The target is an archaeal cytoplasmic protein, paired here with a helical minibinder of 84 residues.

Target sequence: MFEKIAEKFKKKSNFPDDADGNVLRGLVDRGVDLSRPCVVEFFITIPNESKGKELLKILEENNFKDCRLYHNVPDEHYDFEDSWDIIYTKKFVITYDEIVNIQNKLDELSKPFDSHIDGWGTFGPKQD

Starting binder: MSLYEKLKEYVEKIKDIAEKVKKAKEEGNEEELSKARRLQRFLAKEIKKEGLGSALKSFLKKVAKEFGLDLDDPIIYFIFDFFQ

The site centres on target strands bearing aromatic F43, Y70 and W120 and acidic E41, D85 and D118. Around them lie loops carrying Y78, F80 and F123, and a helical stretch with V23 and R30. All structures and binding outcomes here come from prediction, not experiment. Mutations always refer to the binder.

Problem 1. In the binder's second helix, R37 forms a salt bridge with target E41, and R41 with target D85 and D118. Y77, in the fourth helix, rests against target R30. What does R37->W/R41->L/Y77->I do?

Solution. Predicted binding is far worse, and no reliable complex emerges. Removing positive charges facing an acidic surface is a plausible cause, though the mutations cannot be separated.

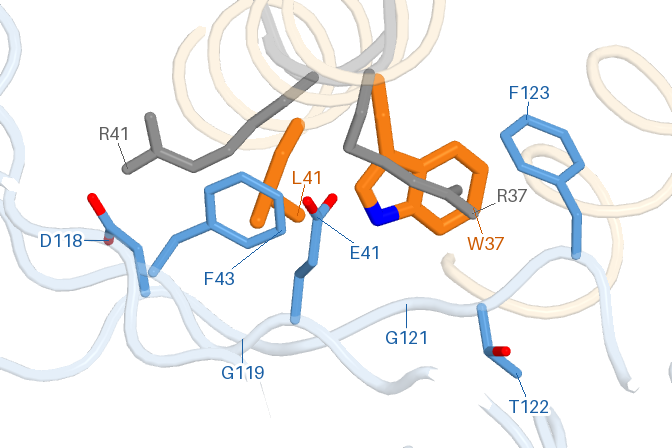
R37->W/R41->L near target E41, F43 and D118, with old side chains gray, new ones orange and target residues blue. Each close-up shows one of several predicted models, with close polar atoms joined by dashes; the description keeps to bonds found in a majority of the models.

Problem 2. Besides its salt bridges, binder R41 lies against target F43 and hydrogen-bonds to target T45. How does R41->H fare alone?

Solution. It is predicted to bind about as well, so the starting design stays. Histidine packs against target F43 and D118, perhaps offsetting the lost polar bonds.

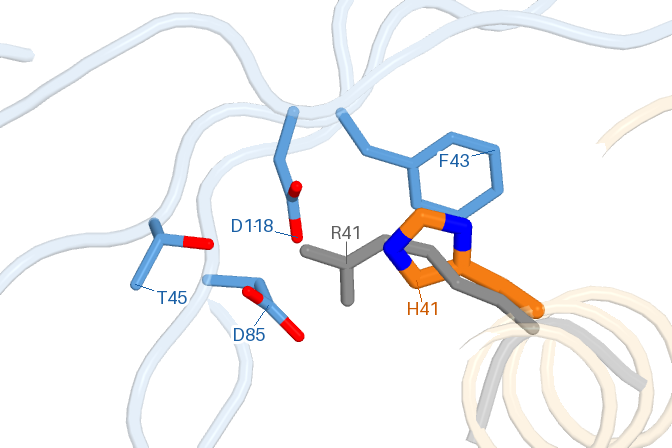
R41->H with target F43, T45, D85 and D118.

Problem 3. Binder R37 pairs with target E41, R38 lies across target Y70 and I87, and F82, in the fourth helix, meets target F43 and W120. What follows from R37->L/R38->N/F82->L?

Solution. The variant is predicted to bind worse, and its placement is uncertain. Shorter side chains may fail to reach these partners.

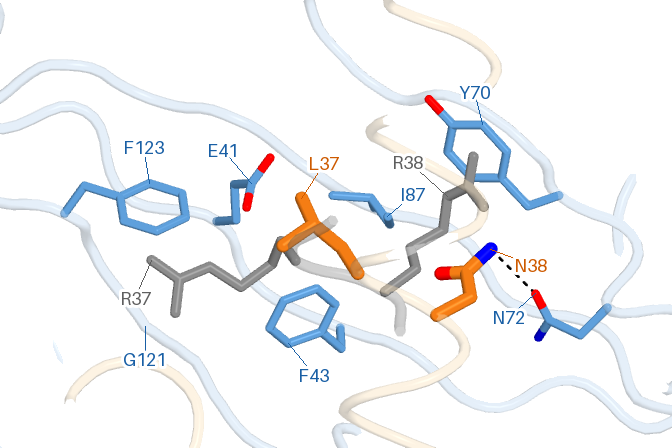
R37->L/R38->N with target E41, F43, Y70 and I87.

Problem 4. Binder K25, in the first helix, and Q40, in the second, only graze target F123, while L39 contacts target Y78. What about K25->R/L39->V/Q40->P?

Solution. Binding is predicted to worsen, with no dependable pose. Proline tends to disrupt helices, making it a suspect.

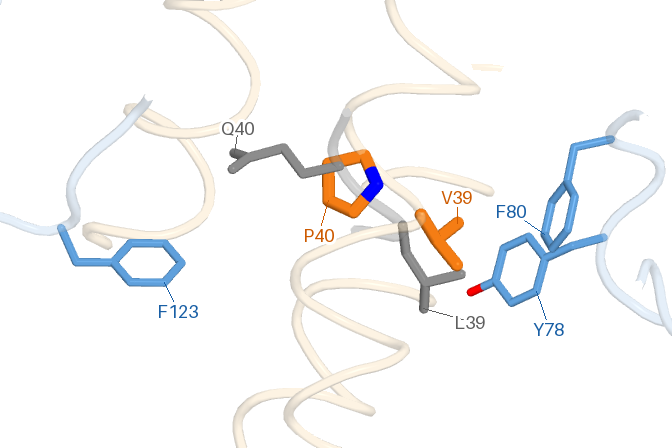
L39->V/Q40->P with target Y78, F80 and F123.

Problem 5. Binder K25 just brushes target F123. What is the effect of K25->Q alone?

Solution. This design is predicted to bind worse and cannot be placed confidently. So faint a contact does not explain the loss.

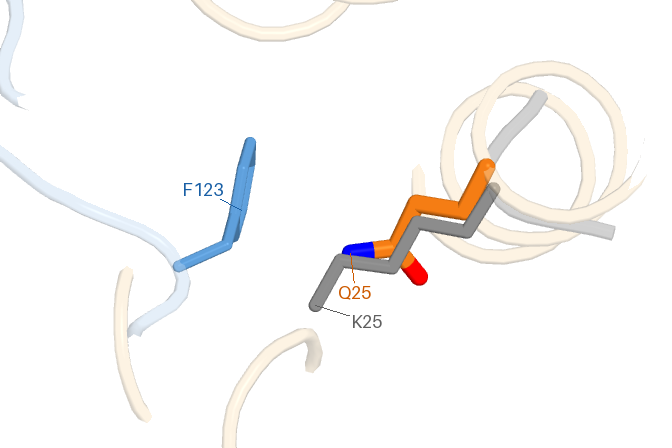
K25->Q beside target F123.

Problem 6. In the binder's second helix, E31 forms a salt bridge with target R68, Q40 skims target F123, and F42 sits against target N72 and F80. How does E31->D/Q40->A/F42->A compare?

Solution. It is predicted to bind better and becomes the best design so far. Binder D31 and A40 make no lasting contact, while A42 still meets target F80. Binder K45 gains a hydrogen bond to target T45, K49 a salt bridge to target E81, and P74 contact with target F123. Less bulk may let the helix settle differently, but no single mutation can be credited.

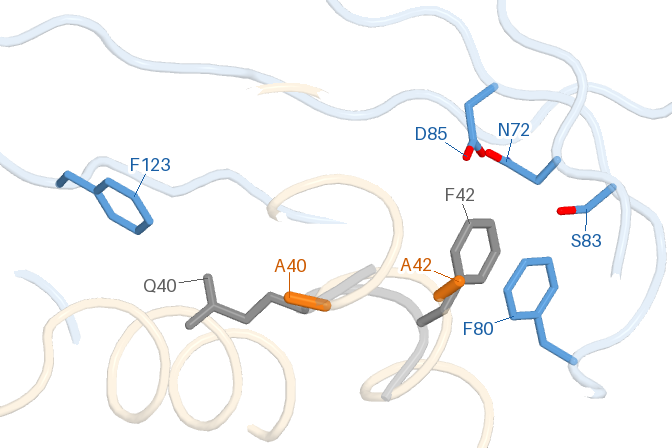
Q40->A/F42->A with target N72, F80 and F123.

Problem 7. On this new background, binder E30 has no stable partner, R38 lies on target Y70 and I87, and R41 bridges target D85 and D118. What does E30->Q/R38->T/R41->H give?

Solution. The prediction is for far worse binding. Binder Q30 stays unengaged, H41 hydrogen-bonds to both aspartates, and T38 meets target Y70, N72 and D85 but leaves I87. Losing arginine's reach and charge at 38 may be costly.

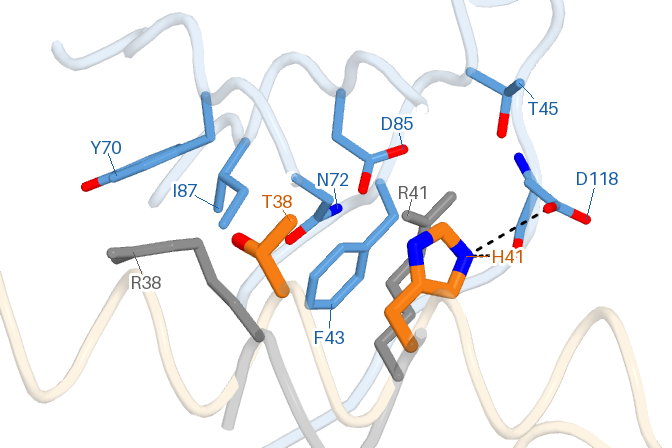
R38->T/R41->H with target Y70, D85, I87 and D118.

Problem 8. Binder S34 grazes target Y70, R37 pairs with target E41, and R41 with target D85 and D118. What happens with S34->T/R37->M/R41->H?

Solution. The combination is predicted to bind worse. Binder T34 hydrogen-bonds to target E41, H41 to target D118, and M37 spreads over target F43 and G121 through F123. These contacts apparently cannot replace the lost salt bridges.

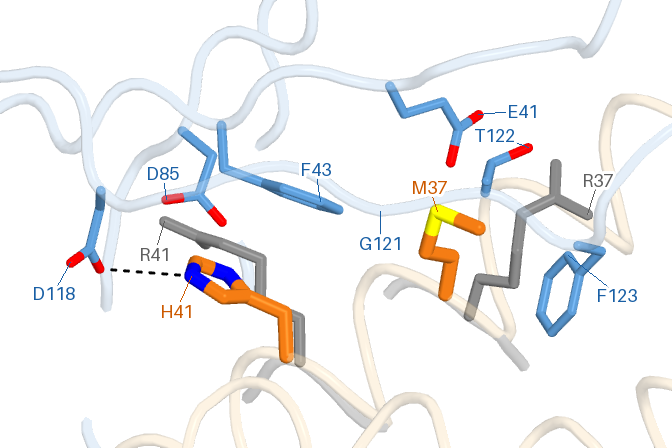
R37->M/R41->H with target E41, F43, D118 and F123.

Problem 9. Binder R41 still contacts target F43, T45, D85 and D118. What does R41->H alone do to the design from step 6?

Solution. It is predicted to bind far better, and is carried forward as the best design so far. Histidine packs against target F43 and hydrogen-bonds to target D85 and D118, bonds absent in step 2. The step 6 mutations may position the compact ring to reach both. This also suggests that the accompanying mutations caused the losses in steps 7 and 8.

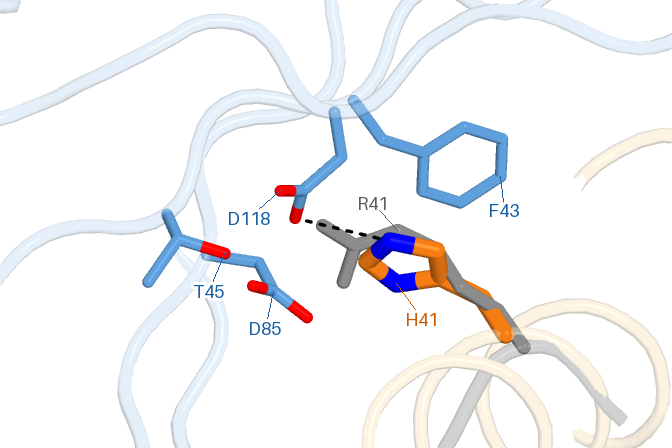
R41->H amid target F43, T45, D85 and D118.

Problem 10. Binder R37 pairs with target E41. In the fourth helix, I75 touches target F123, and F78 covers target F43, G121 and F123. How does R37->M/I75->Y/F78->A fare?

Solution. Far worse binding is predicted. Binder M37 packs broadly without a salt bridge, and Y75 and A78 touch only target F123. Losing both a charge pair and an aromatic ring probably outweighs the new packing.

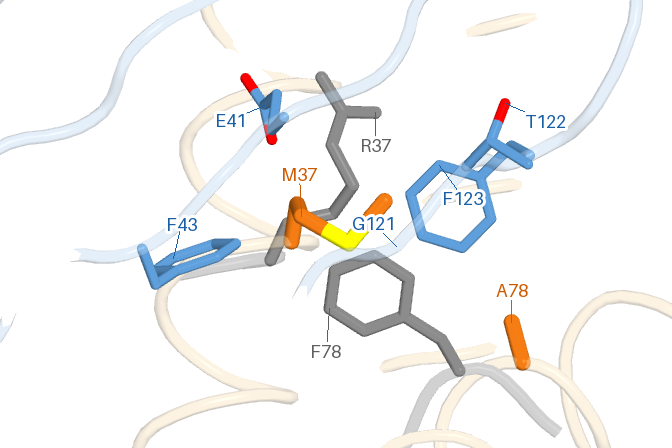
R37->M/F78->A with target E41, F43, G121 and F123.

Problem 11. Binder S34 now lightly touches target E41. What does S34->T change?

Solution. The design is predicted to bind worse. Threonine only skims target E41 and Y70, while binder H41 loses its hydrogen bond to target D85. The branched side chain may nudge the helix out of position.

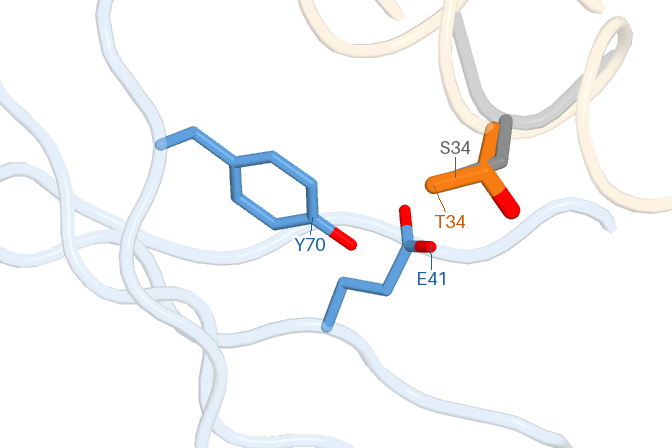
S34->T with target E41 and Y70.

Problem 12. Binder K25 now rests on target F123, R37 pairs with target E41, and F83, near the chain's end, has no regular partner. What comes of K25->Q/R37->M/F83->K?

Solution. Modelled binding is far worse. Binder K83 gains a salt bridge to target D20, but Q25 leaves target F123, M37 cannot pair with target E41, and H41 loses its bond to target D85. The peripheral gain seemingly cannot cover these losses.

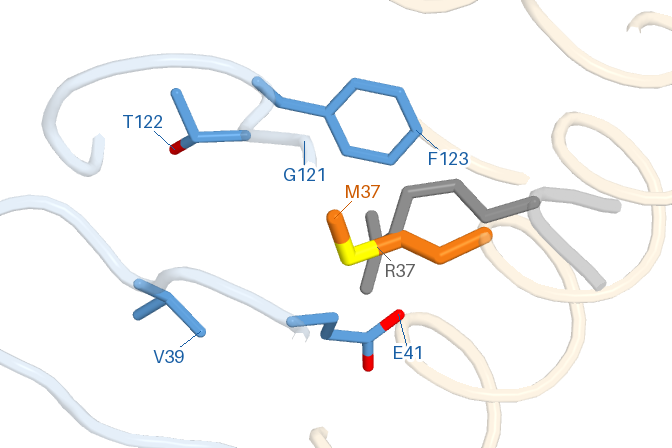
R37->M near target E41, T122 and F123.

Problem 13. Binder K22, in the first helix, and F83 lack steady contacts, whereas F78 covers target F43, G121 and F123. What about K22->R/F78->A/F83->K?

Solution. This variant is predicted to bind far worse. Binder R22 remains unengaged and K83 reaches target D20, Q103 and W120, but A78 retains only target F123. The missing ring is a likely cause, though removing F83 could also disturb the binder's fold.

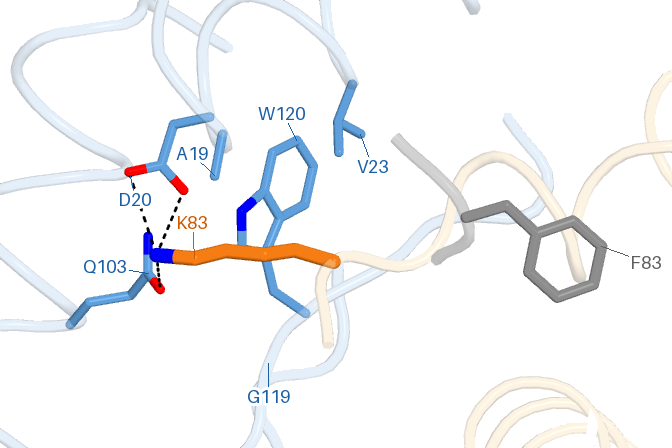
F83->K with target A19, D20, Q103 and W120, the old binder overlaid on the new pose.

Problem 14. Binder R37 pairs with target E41, H41 bonds to target D85 and D118, and F78 lies on target F43. What does R37->M/H41->Y/F78->A do?

Solution. Predicted binding is far worse, with no trustworthy pose. Tyrosine may be too large for histidine's place, but the other mutations could account for the result.

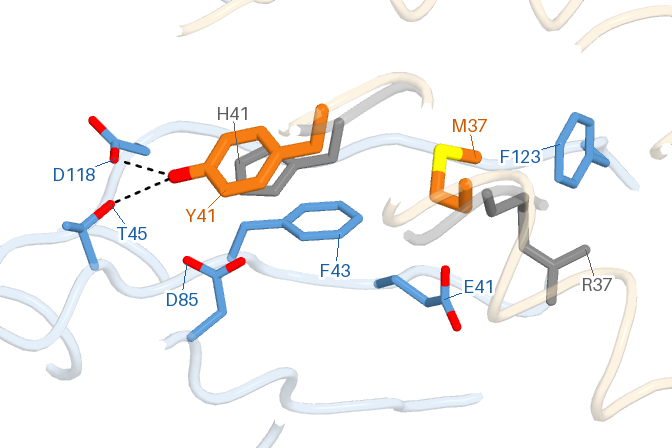
R37->M/H41->Y with target E41, F43, D85 and D118.

Problem 15. Binder R37 lies along target F123 and forms a salt bridge with target E41. How does R37->M fare alone?

Solution. It is predicted to bind far worse. Methionine adds contact with target F43 and T122, but the salt bridge disappears, as does the bond from binder H41 to target D85. Charge appears to matter more here than extra packing, which may help explain steps 8, 10, 12 and 14.

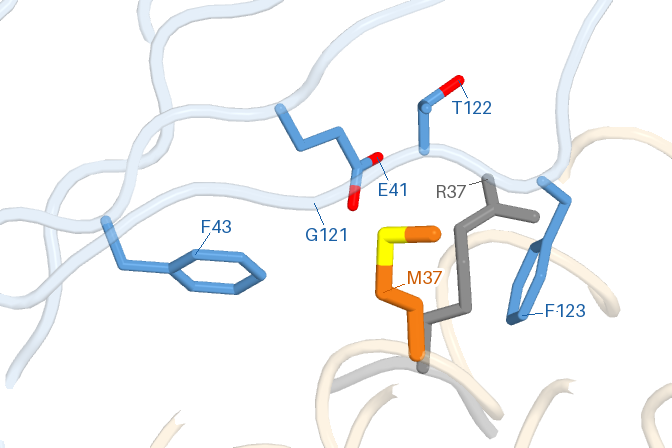
R37->M with target E41, F43, T122 and F123.

Problem 16. Binder Y10, in the first helix, has no consistent target contact, Y77 leans on target R30, and F82 sits against target F43, G119 and W120. What results from Y10->M/Y77->M/F82->S?

Solution. The design is predicted to bind far worse. Binder M10 stays unengaged and M77 keeps target R30, but S82 loses contact and H41 loses its bonds to both aspartates. Vacating the aromatic patch probably loosens the neighbouring interface.

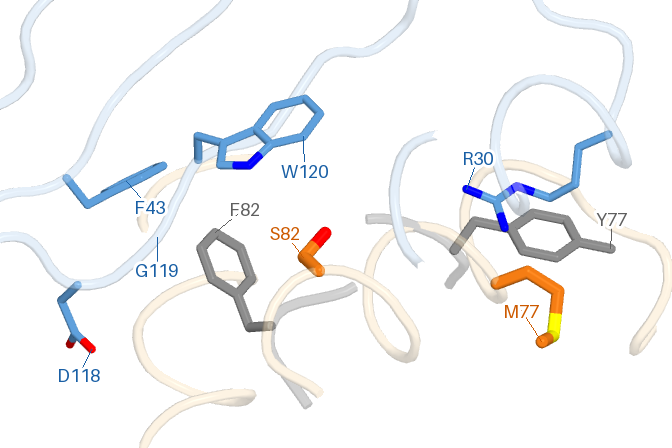
Y77->M/F82->S with target R30, F43, G119 and W120.

The best design overall comes from step 9 and carries E31->D/Q40->A/R41->H/F42->A. It is predicted to bind far better than the start, with a confidently modelled interface.

Final binder: MSLYEKLKEYVEKIKDIAEKVKKAKEEGNEDELSKARRLAHALAKEIKKEGLGSALKSFLKKVAKEFGLDLDDPIIYFIFDFFQ

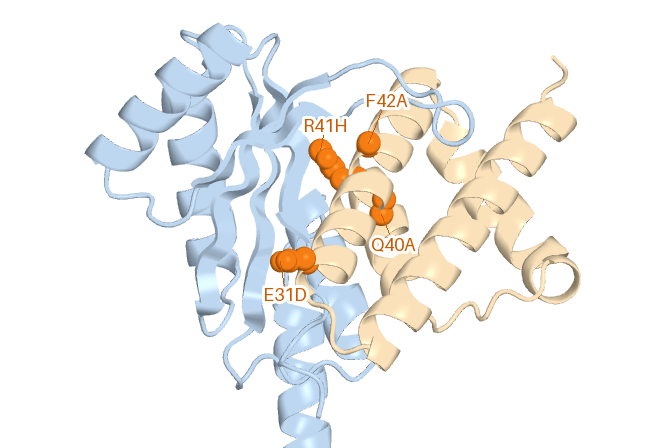
The final complex, with the target pale blue, the binder pale orange and the mutated side chains as orange spheres.

The predictions favor a binder whose second helix answers the target's acidic strands. Binder position 37 wants arginine, paired with target E41. Position 41 wants histidine, bonded to target D85 and D118, although its advantage appears only alongside D31, A40 and A42. Binder K45 and K49 add salt bridges to target D85 and E81.

Packing surrounds this polar centre. The favored design keeps binder R38 across target Y70 and I87, F78 against target F43 and F123, and F82 against target F43 and W120, while its first helix and L39 hold target Y78. Shrinking R38, F78 or F82 always accompanied worse predicted binding, though none was tested alone.

The clearest changes to avoid are methionine at binder position 37, threonine at 34 and glutamine at 25, each unfavorable by itself in the predictions.